Designing a nanobody against a peptidase S24/S26A/S26B/S26C domain-containing protein

The target is a peptidase S24/S26A/S26B/S26C domain-containing protein, possibly just one domain of it: MIGDEYTTREVFVDRDYSYDIATWIKGNSMEPTYLNGEVALIRETGFDYDGAVYALVCNGESFIKKVYREATGIRLVSINPTIPDRFFSYEEEPKIIGKVIGHFMPIE

The starting nanobody, numbered sequentially along its chain: QVQLVESGGGLVQPGGRLRLSCAASGFLFSIYKMQWYRQSPGTERELVAAIRPGSGRTDYGDSVKGRFTISRDNAKTTVYLEMNSLKPEDTATYYCSAKSLSNEYWGRGTQVTVSS

Modelled complex:
């Protein structure tokens, strides 16, 4: 659980520190759950099941989205319903980095 | 004003040891994967070692496994490379790198020379 007592250089997420890489969340596609400017914390677990929030890269771009595996590729679904789905075929070689296990707004 | 400043390089005999340090400032160090790369003249940079934020999981290049150890100290915003059993083929400029999925920062490098 990310709390609003984050005032140090350390990061606490869900009492589990087992994340492997981080990224900044840009834009509003995962609102209201994930906000622009937050840090997302990612465990490199591969793809477990449909509908979880993953970090992935494809065609030089990175994404934080709900991911659904389909017969010919993956569908990326935003939490914000105003943002259309995105699809990548398996031939485009999308790379699932891992599952998002936490997020927080950094204190400046 | 992100900075990564490597130190601890130098000239050492084969079989010797060195400890490299990389002092970081200007960014949220604790959430970055920290890495050491090296490059000899005429070659591409190659990954030497990496240490994850959070989990602390490490990876090593095949040629250095068992001889080199990466570690980090988030309170000092510093990453280290302990280099043991050094060989002439370890001669290179060693670069510190900080990586997230959003960005990557690089230091200017420190020279390690292993001379027989």
């Amino acid at each position: 659980m990310i709390g609003d007592e984050y005032t140090t250089r350390e990061v606490f997420v869900d009492r589990d520190y087992s994340y492997d890489i981080a990224t900044w969340i840009k834009g509003n596609s995962m609102e209201p759950t994930y906000l622009n400017g937050e840090v997302a914390l990612i465990r490199e677990t591969g793809f477990d099941y449909d509908g979880a929030v993953y970090a992935l890269v494809c065609n030089g771009e990175s994404f934080i989205k709900k991911v659904y595996r389909e017969a010919t590729g993956i569908r990326l679904v935003s939490i914000n319903p105003t943002i259309p789905d995105r699809f990548f075929s398996y031939e485009e070689e999308p790379k699932i980095i891992g599952k998002v296990i936490g997020h927080f707004m950094p204190i400046e | 004003q992100v900075q990564l400043v490597e130190s601890g390089g130098g000239l050492v005999q084969p079989g010797g040891r060195l400890r490299l340090s990389c002092a970081a400032s200007g960014f949220l160090f604790s959430i970055y994967k920290m890495q050491w790369y090296r490059q000899s003249p005429g070659t591409e940079r190659e990954l030497v070692a990496a240490i994850r934020p959070g989990s602390g999981r490490t990876d090593y290049g095949d040629s250095v496994k068992g001889r080199f150890t990466i570690s980090r100290d988030n309170a000092k915003t510093t990453v280290y490379l302990e280099m043991n059993s050094l060989k002439p083929e370890d001669t290179a400029t060693y670069y510190c790198s900080a990586k997230s999925l959003s960005n990557e920062y690089w230091g200017r490098g420190t020279q390690v020379t292993v001379s027989s």

All structures and binding outcomes here are computed predictions, not measurements.

The first trial changes isoleucine 31 to valine in CDR1, and is predicted to be beneficial. Valine keeps isoleucine's contacts with target Ala22, Trp24 and Phe104 but gives up Val39, while binder Ser55 loses a backbone hydrogen bond to target Tyr17. These losses don't explain the gain, though a smaller branched side chain may sit more easily on this hydrophobic patch. The variant becomes the parent sequence, the basis for further replacements and comparisons.

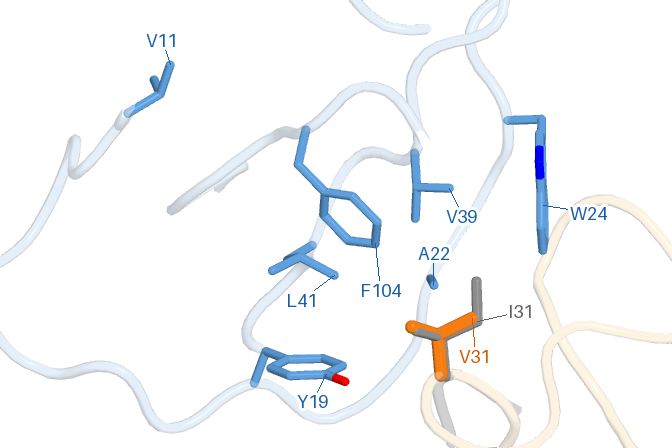
Isoleucine 31 to valine, with the old side chain gray, the new one orange, and target residues including Ala22, Trp24, Val39 and Phe104 blue. Here and below, any dashes link polar atoms that lie close in one sampled model; the text counts only contacts that most of the models share.

Next come phenylalanine 27 to lysine and serine 30 to arginine in CDR1, with serine 102 to valine in CDR3. Together they are expected to help. Lys27 reaches target Glu108 where phenylalanine had no steady partner, and Arg30 lies against target Phe104 where serine only grazed Tyr19. Val102 gives up serine's hydrogen bonds to target Thr23 and Trp24. Elsewhere, binder Leu28 gains target Pro106, while binder Arg57 and Leu101 lose target Glu44 and Ile21, respectively. Added positive charge may suit this acidic target, but no single replacement can be credited. All three enter the parent sequence.

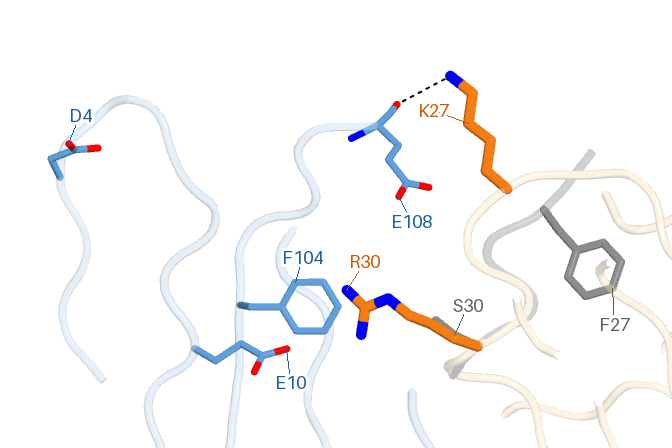
Serine 30 to arginine and phenylalanine 27 to lysine, with target Asp4, Glu10, Phe104 and Glu108.

Changing tyrosine 32 to glutamine in CDR1 is predicted to be strongly deleterious. Tyrosine rests against target Trp24, and with glutamine the model cannot place the nanobody reliably. A flexible amide is probably a poor substitute for a ring beside tryptophan.

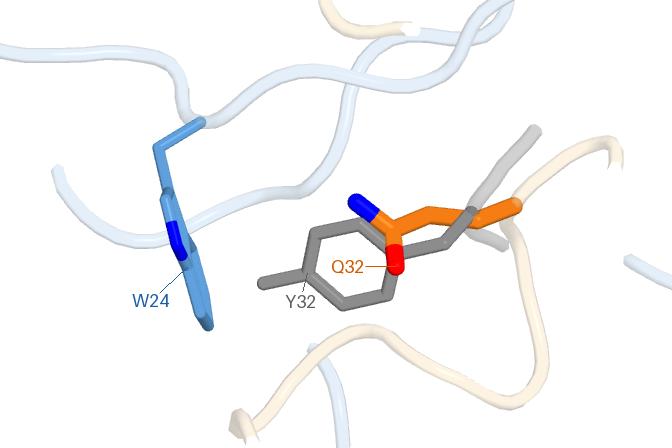
Tyrosine 32 to glutamine, beside target Trp24.

With tyrosine 32 to aspartate, the nanobody is much less likely to bind, by the model. No dependable complex emerges. Aspartate also removes the ring that meets target Trp24, which suggests that aromatic contact matters here. Tyr32 stays.

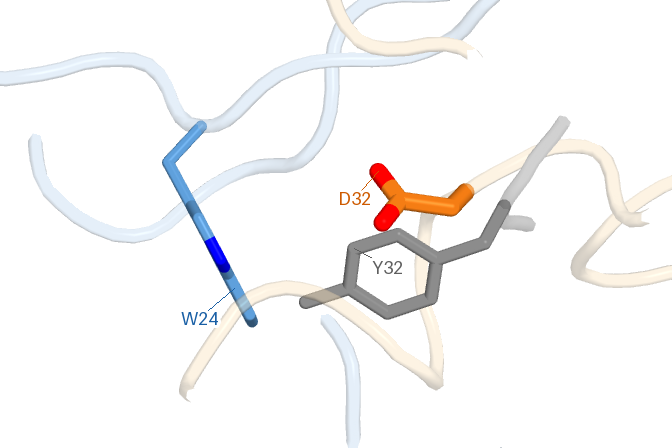
Tyrosine 32 to aspartate, beside target Trp24.

The following trial combines tyrosine 32 to phenylalanine, lysine 33 to leucine and, in CDR2, arginine 52 to tyrosine. The predicted effect is strongly negative. Phe32 keeps the contact with target Trp24, and Leu33 only brushes target Asp20, as lysine did. Tyr52 still touches Asp20 but cannot make arginine's salt bridge to target Glu44. Removing two positive charges near these acids is a plausible cause, and the set is dropped.

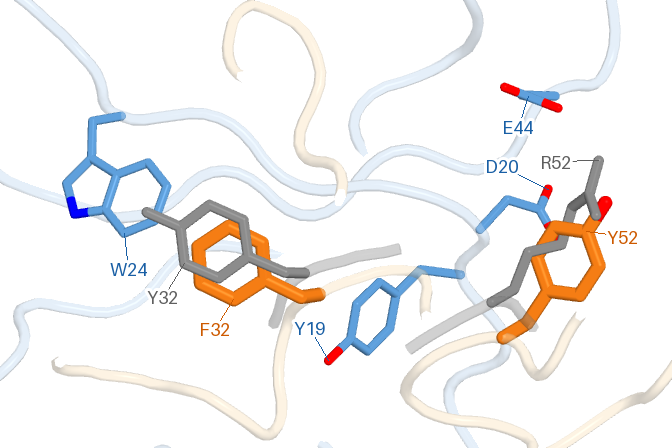
Arginine 52 to tyrosine and tyrosine 32 to phenylalanine, with target Tyr19, Asp20, Trp24 and Glu44.

Leucine 28 to valine in CDR1, with glycine 54 to glutamate and serine 55 to phenylalanine in CDR2, is expected to hurt badly. In the parent sequence, Leu28 nestles against target Trp24, Phe104 and Pro106, Gly54 skims target Tyr19, and Ser55 touches target Ser18 and shares a backbone hydrogen bond with Tyr19. The variant's placement is uncertain, so shorter reach at 28, added negative charge and a crowded CDR2 all remain possible causes.

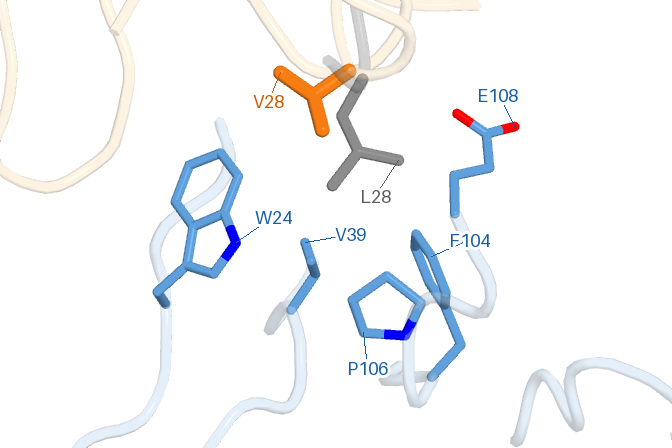
Leucine 28 to valine, laid onto the parent's pose, with target Trp24, Val39, Phe104 and Pro106.

On its own, leucine 28 to proline is predicted to be damaging. Proline still meets target Trp24 but loses Phe104 and Pro106. Its compact ring apparently covers only part of the patch that leucine spans.

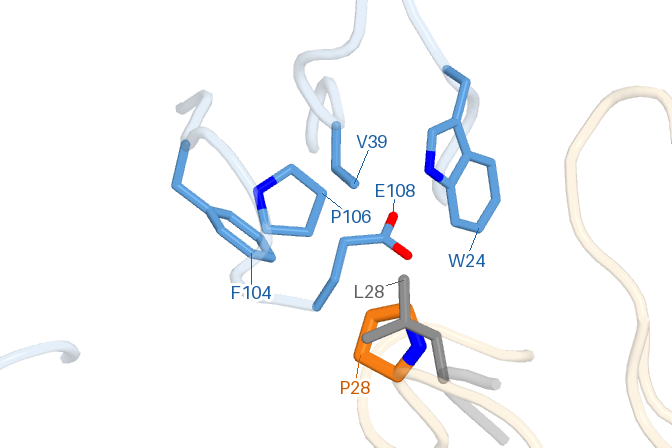
Leucine 28 to proline, with target Trp24, Phe104 and Pro106.

For leucine 28 to alanine, the predicted effect is sharply negative. The model no longer settles on a binding arrangement. A lone methyl group presumably offers the target's Trp24 patch even less nonpolar surface than proline does. Leu28 is retained.

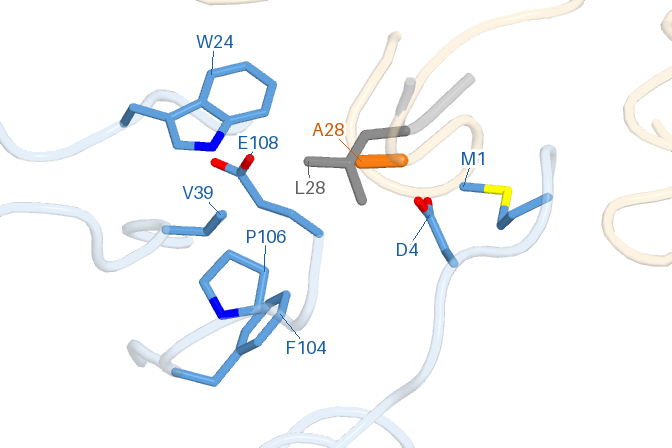
Leucine 28 to alanine, with target Trp24, Val39, Phe104 and Pro106.

Pairing lysine 33 to arginine with serine 55 to leucine is predicted to be advantageous. Lysine only brushed target Asp20, whereas Arg33 forms a salt bridge with target Glu44, which binder Arg52 gives up. Leu55 trades serine's backbone hydrogen bond with target Tyr19 for bonds to Arg15 and Tyr17, and lies along Asp16, Tyr17 and Ser18. Binder Arg30 also gains a salt bridge to target Asp14. The benefit may come from charge pairing, broader coverage of this stretch, or both. The two replacements join the parent sequence.

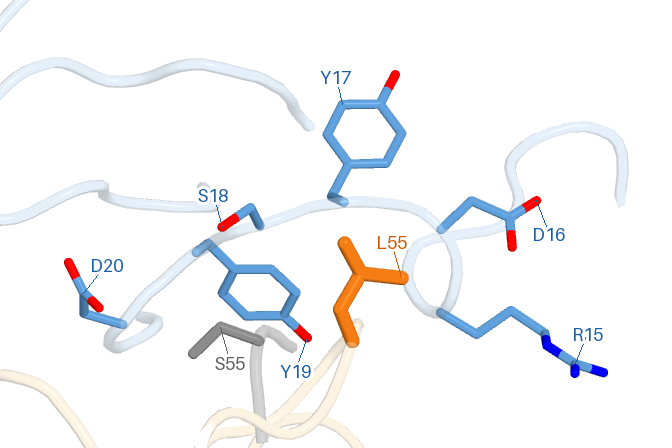
Serine 55 to leucine, along target residues Arg15 to Asp20.

Valine 31 to leucine, together with arginine 33 to lysine, makes binding far less likely, by the model. The parent's Val31 sits against target Ala22, Trp24 and Phe104, and its Arg33 pairs with target Glu44, but the variant has no trustworthy placement. Earlier parents accommodated Lys33, so suspicion falls on leucine's different branching, though this trial cannot separate the two.

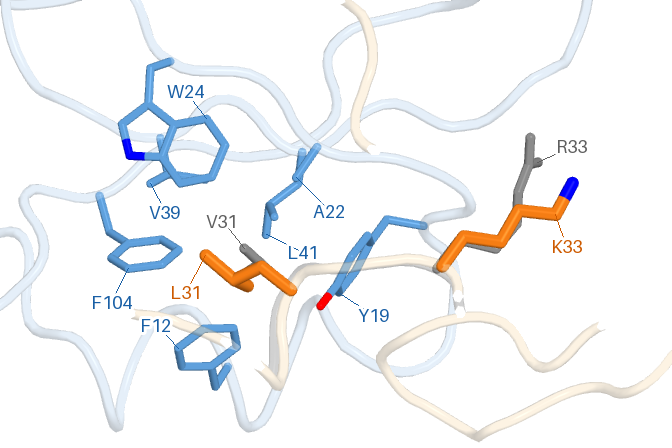
Valine 31 to leucine and arginine 33 to lysine, with target residues including Ala22, Trp24 and Phe104.

Another trial makes leucine 55 to tyrosine and, in CDR3, lysine 99 to threonine, and is predicted to be highly deleterious. Tyr55 hydrogen bonds to target Asp16 but loses leucine's backbone bonds to Arg15 and Tyr17 and its contact with Ser18. Thr99 hardly reaches target Ile21, which lysine leaned on. Binder Arg30 and Pro53 also lose target Asp14 and Asp20, respectively. The new hydrogen bonds seem not to repay these losses, and neither replacement is kept.

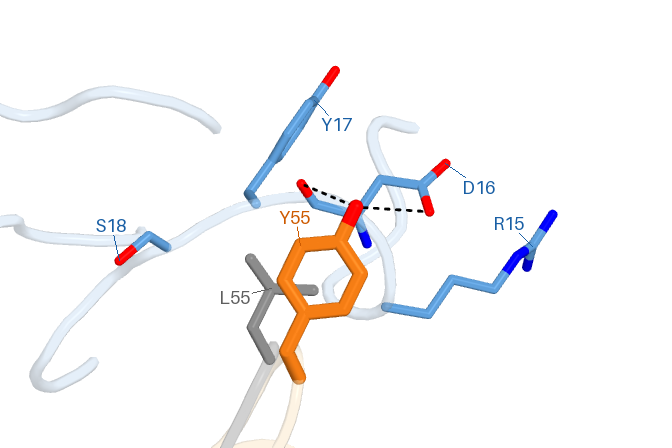
Leucine 55 to tyrosine, with target Arg15, Asp16, Tyr17 and Ser18.

Arginine 30 to aspartate, combined with arginine 57 to methionine in CDR2, is expected to hurt severely. The model cannot dock this variant with confidence. The parent's Arg30 pairs with target Asp14 and touches Phe104, while Arg57 pairs with target Asp20. Neither new side chain can make those salt bridges, and Asp30 may repel Asp14.

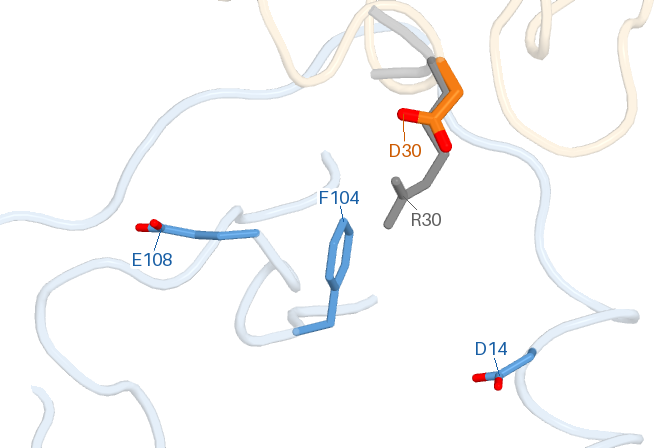
Arginine 30 to aspartate, with target Asp14, Phe104 and Glu108.

Serine 100 to leucine, in CDR3, has a negative predicted effect. Serine lightly touches target Ile21, Ala22 and Trp24. Leucine makes firmer contact with Ala22, and binder Leu28 regains target Phe104, but binder Val31 and Tyr32 both lose Trp24, and Leu55 loses its backbone bond to target Arg15. The added bulk probably nudges neighboring loops out of place, so Ser100 stays.

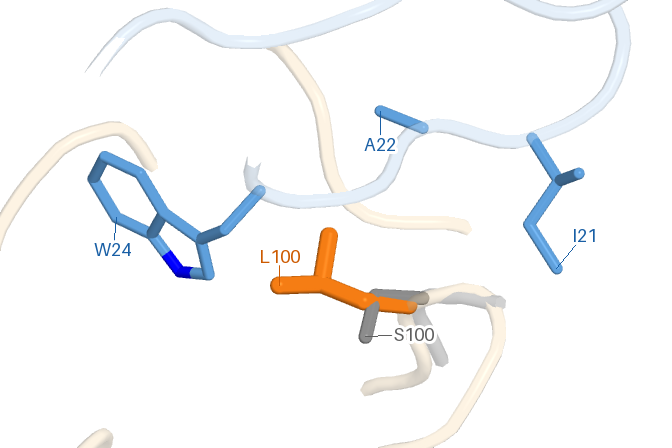
Serine 100 to leucine, with target Ile21, Ala22 and Trp24.

The single replacement arginine 52 to glutamine is predicted to be very damaging. In the current parent sequence, Arg52 lies against target Asp20 and forms a salt bridge with it, whereas glutamine scarcely reaches it. Binder Arg30 also loses target Asp14 and Phe104, although Leu28 picks up Phe104. A long, positive side chain at 52 appears to steady the wider interface, which also fits the earlier tyrosine variant.

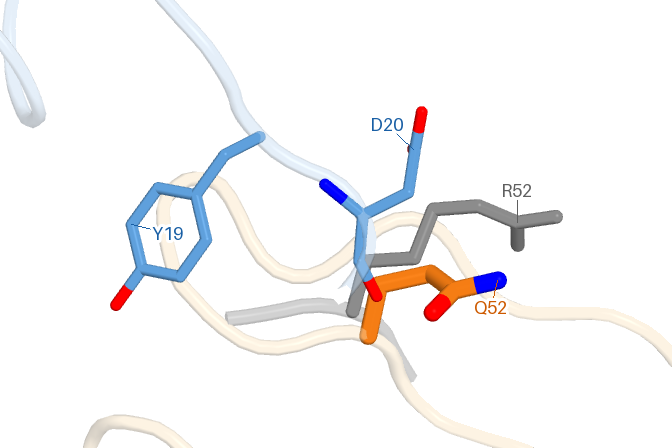
Arginine 52 to glutamine, with target Tyr19 and Asp20.

With proline 53 to valine in CDR2 and serine 100 to isoleucine, predicted binding is much less likely. The parent's Pro53 rests on target Tyr19 and Asp20, and its Ser100 sits lightly by target Ile21, Ala22 and Trp24. The variant yields no convincing complex. Losing proline's rigidity could contribute, as could bulk at 100, in line with the leucine result.

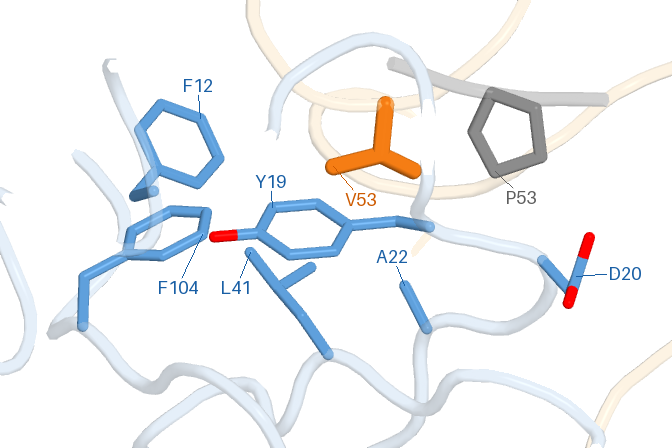
Proline 53 to valine, with target residues including Tyr19, Asp20 and Phe104.

Changing leucine 28 to lysine is predicted to be strongly deleterious. Leucine now contacts target Trp24 and Pro106, and with lysine the binding arrangement is unresolved. Lysine has the reach, but its charged tip probably suits this nonpolar patch poorly, even on an acidic target.

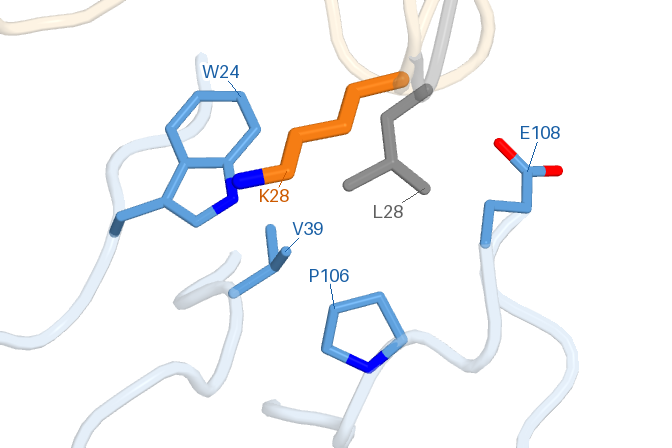
Leucine 28 to lysine, laid onto the parent's pose, with target Trp24, Val39, Pro106 and Glu108.

Leucine 28 to alanine, arginine 30 to lysine and, in CDR3, leucine 101 to aspartate are together expected to hurt greatly. No reliable complex is found. Besides altering the contacts of Leu28 and Arg30, this puts a charge where Leu101 lies against target Thr23 and Ile97 and shares a backbone hydrogen bond with Ala22. Ala28 alone was already very damaging in an earlier parent, so little can be concluded about the other two.

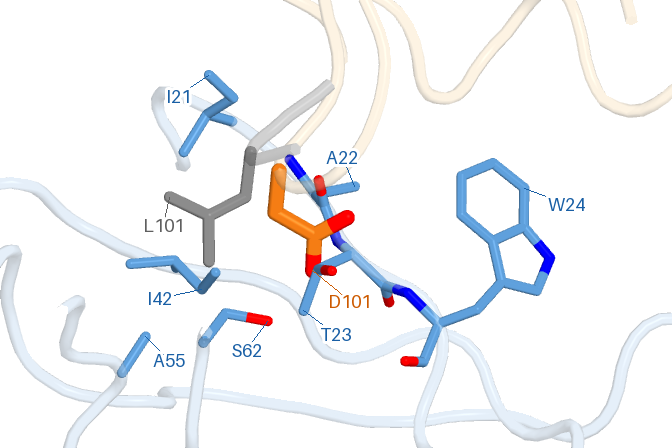
Leucine 101 to aspartate, laid onto the parent's pose, with target residues including Ile21, Ala22, Thr23 and Trp24.

For proline 53 to tyrosine with lysine 99 to arginine, the predicted effect is heavily negative. Both enlarge residues already in contact, Pro53 with target Tyr19 and Asp20, and Lys99 with target Ile21. Crowding or a reshaped CDR2 is plausible, but the model's placement is too uncertain to tell. The parent sequence is unchanged.

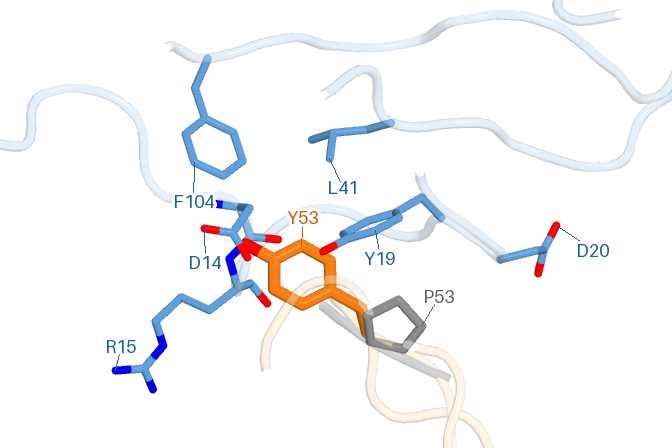
Proline 53 to tyrosine, laid onto the parent's pose, with target residues including Arg15, Tyr19 and Asp20.

The best design overall comes from the ninth trial and carries Lys27, Arg30, Val31, Arg33, Leu55 and Val102. Its interface is confidently modelled, and it is predicted to be far more likely to bind than the starting nanobody.

Its sequence is: QVQLVESGGGLVQPGGRLRLSCAASGKLFRVYRMQWYRQSPGTERELVAAIRPGLGRTDYGDSVKGRFTISRDNAKTTVYLEMNSLKPEDTATYYCSAKSLVNEYWGRGTQVTVSS

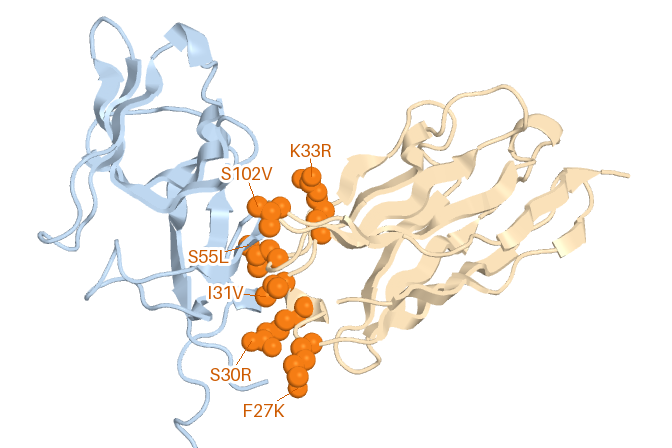
The final complex, with the target pale blue, the nanobody pale orange, and side chains that differ from the start as orange spheres.

On this target, the predictions favor a closely fitted hydrophobic center with positive charges around it. Binder Leu28, Val31 and an aromatic Tyr32 gather around target Trp24 and cover Ala22, Phe104 and Pro106, while binder Leu101 meets target Thr23, Ile97 and the Ala22 backbone. Binder arginines at 30 and 33 pair with target Asp14 and Glu44, respectively, those at 52 and 57 share Asp20, and Lys27 lies by Glu108. Binder Pro53 and Leu55 follow target Arg15 through Asp20, and binder Lys99 rests on target Ile21. Among the charged positions, only Arg52 is tested alone, so support for the others comes from combined replacements.

The predictions argue against shrinking or charging position 28, swapping the ring at 32 for a polar side chain, neutralizing 52, or adding bulk at 100. More tentatively, they disfavor leucine at 31, replacing Pro53, aromatic rings at 55, and new acidic side chains at the interface.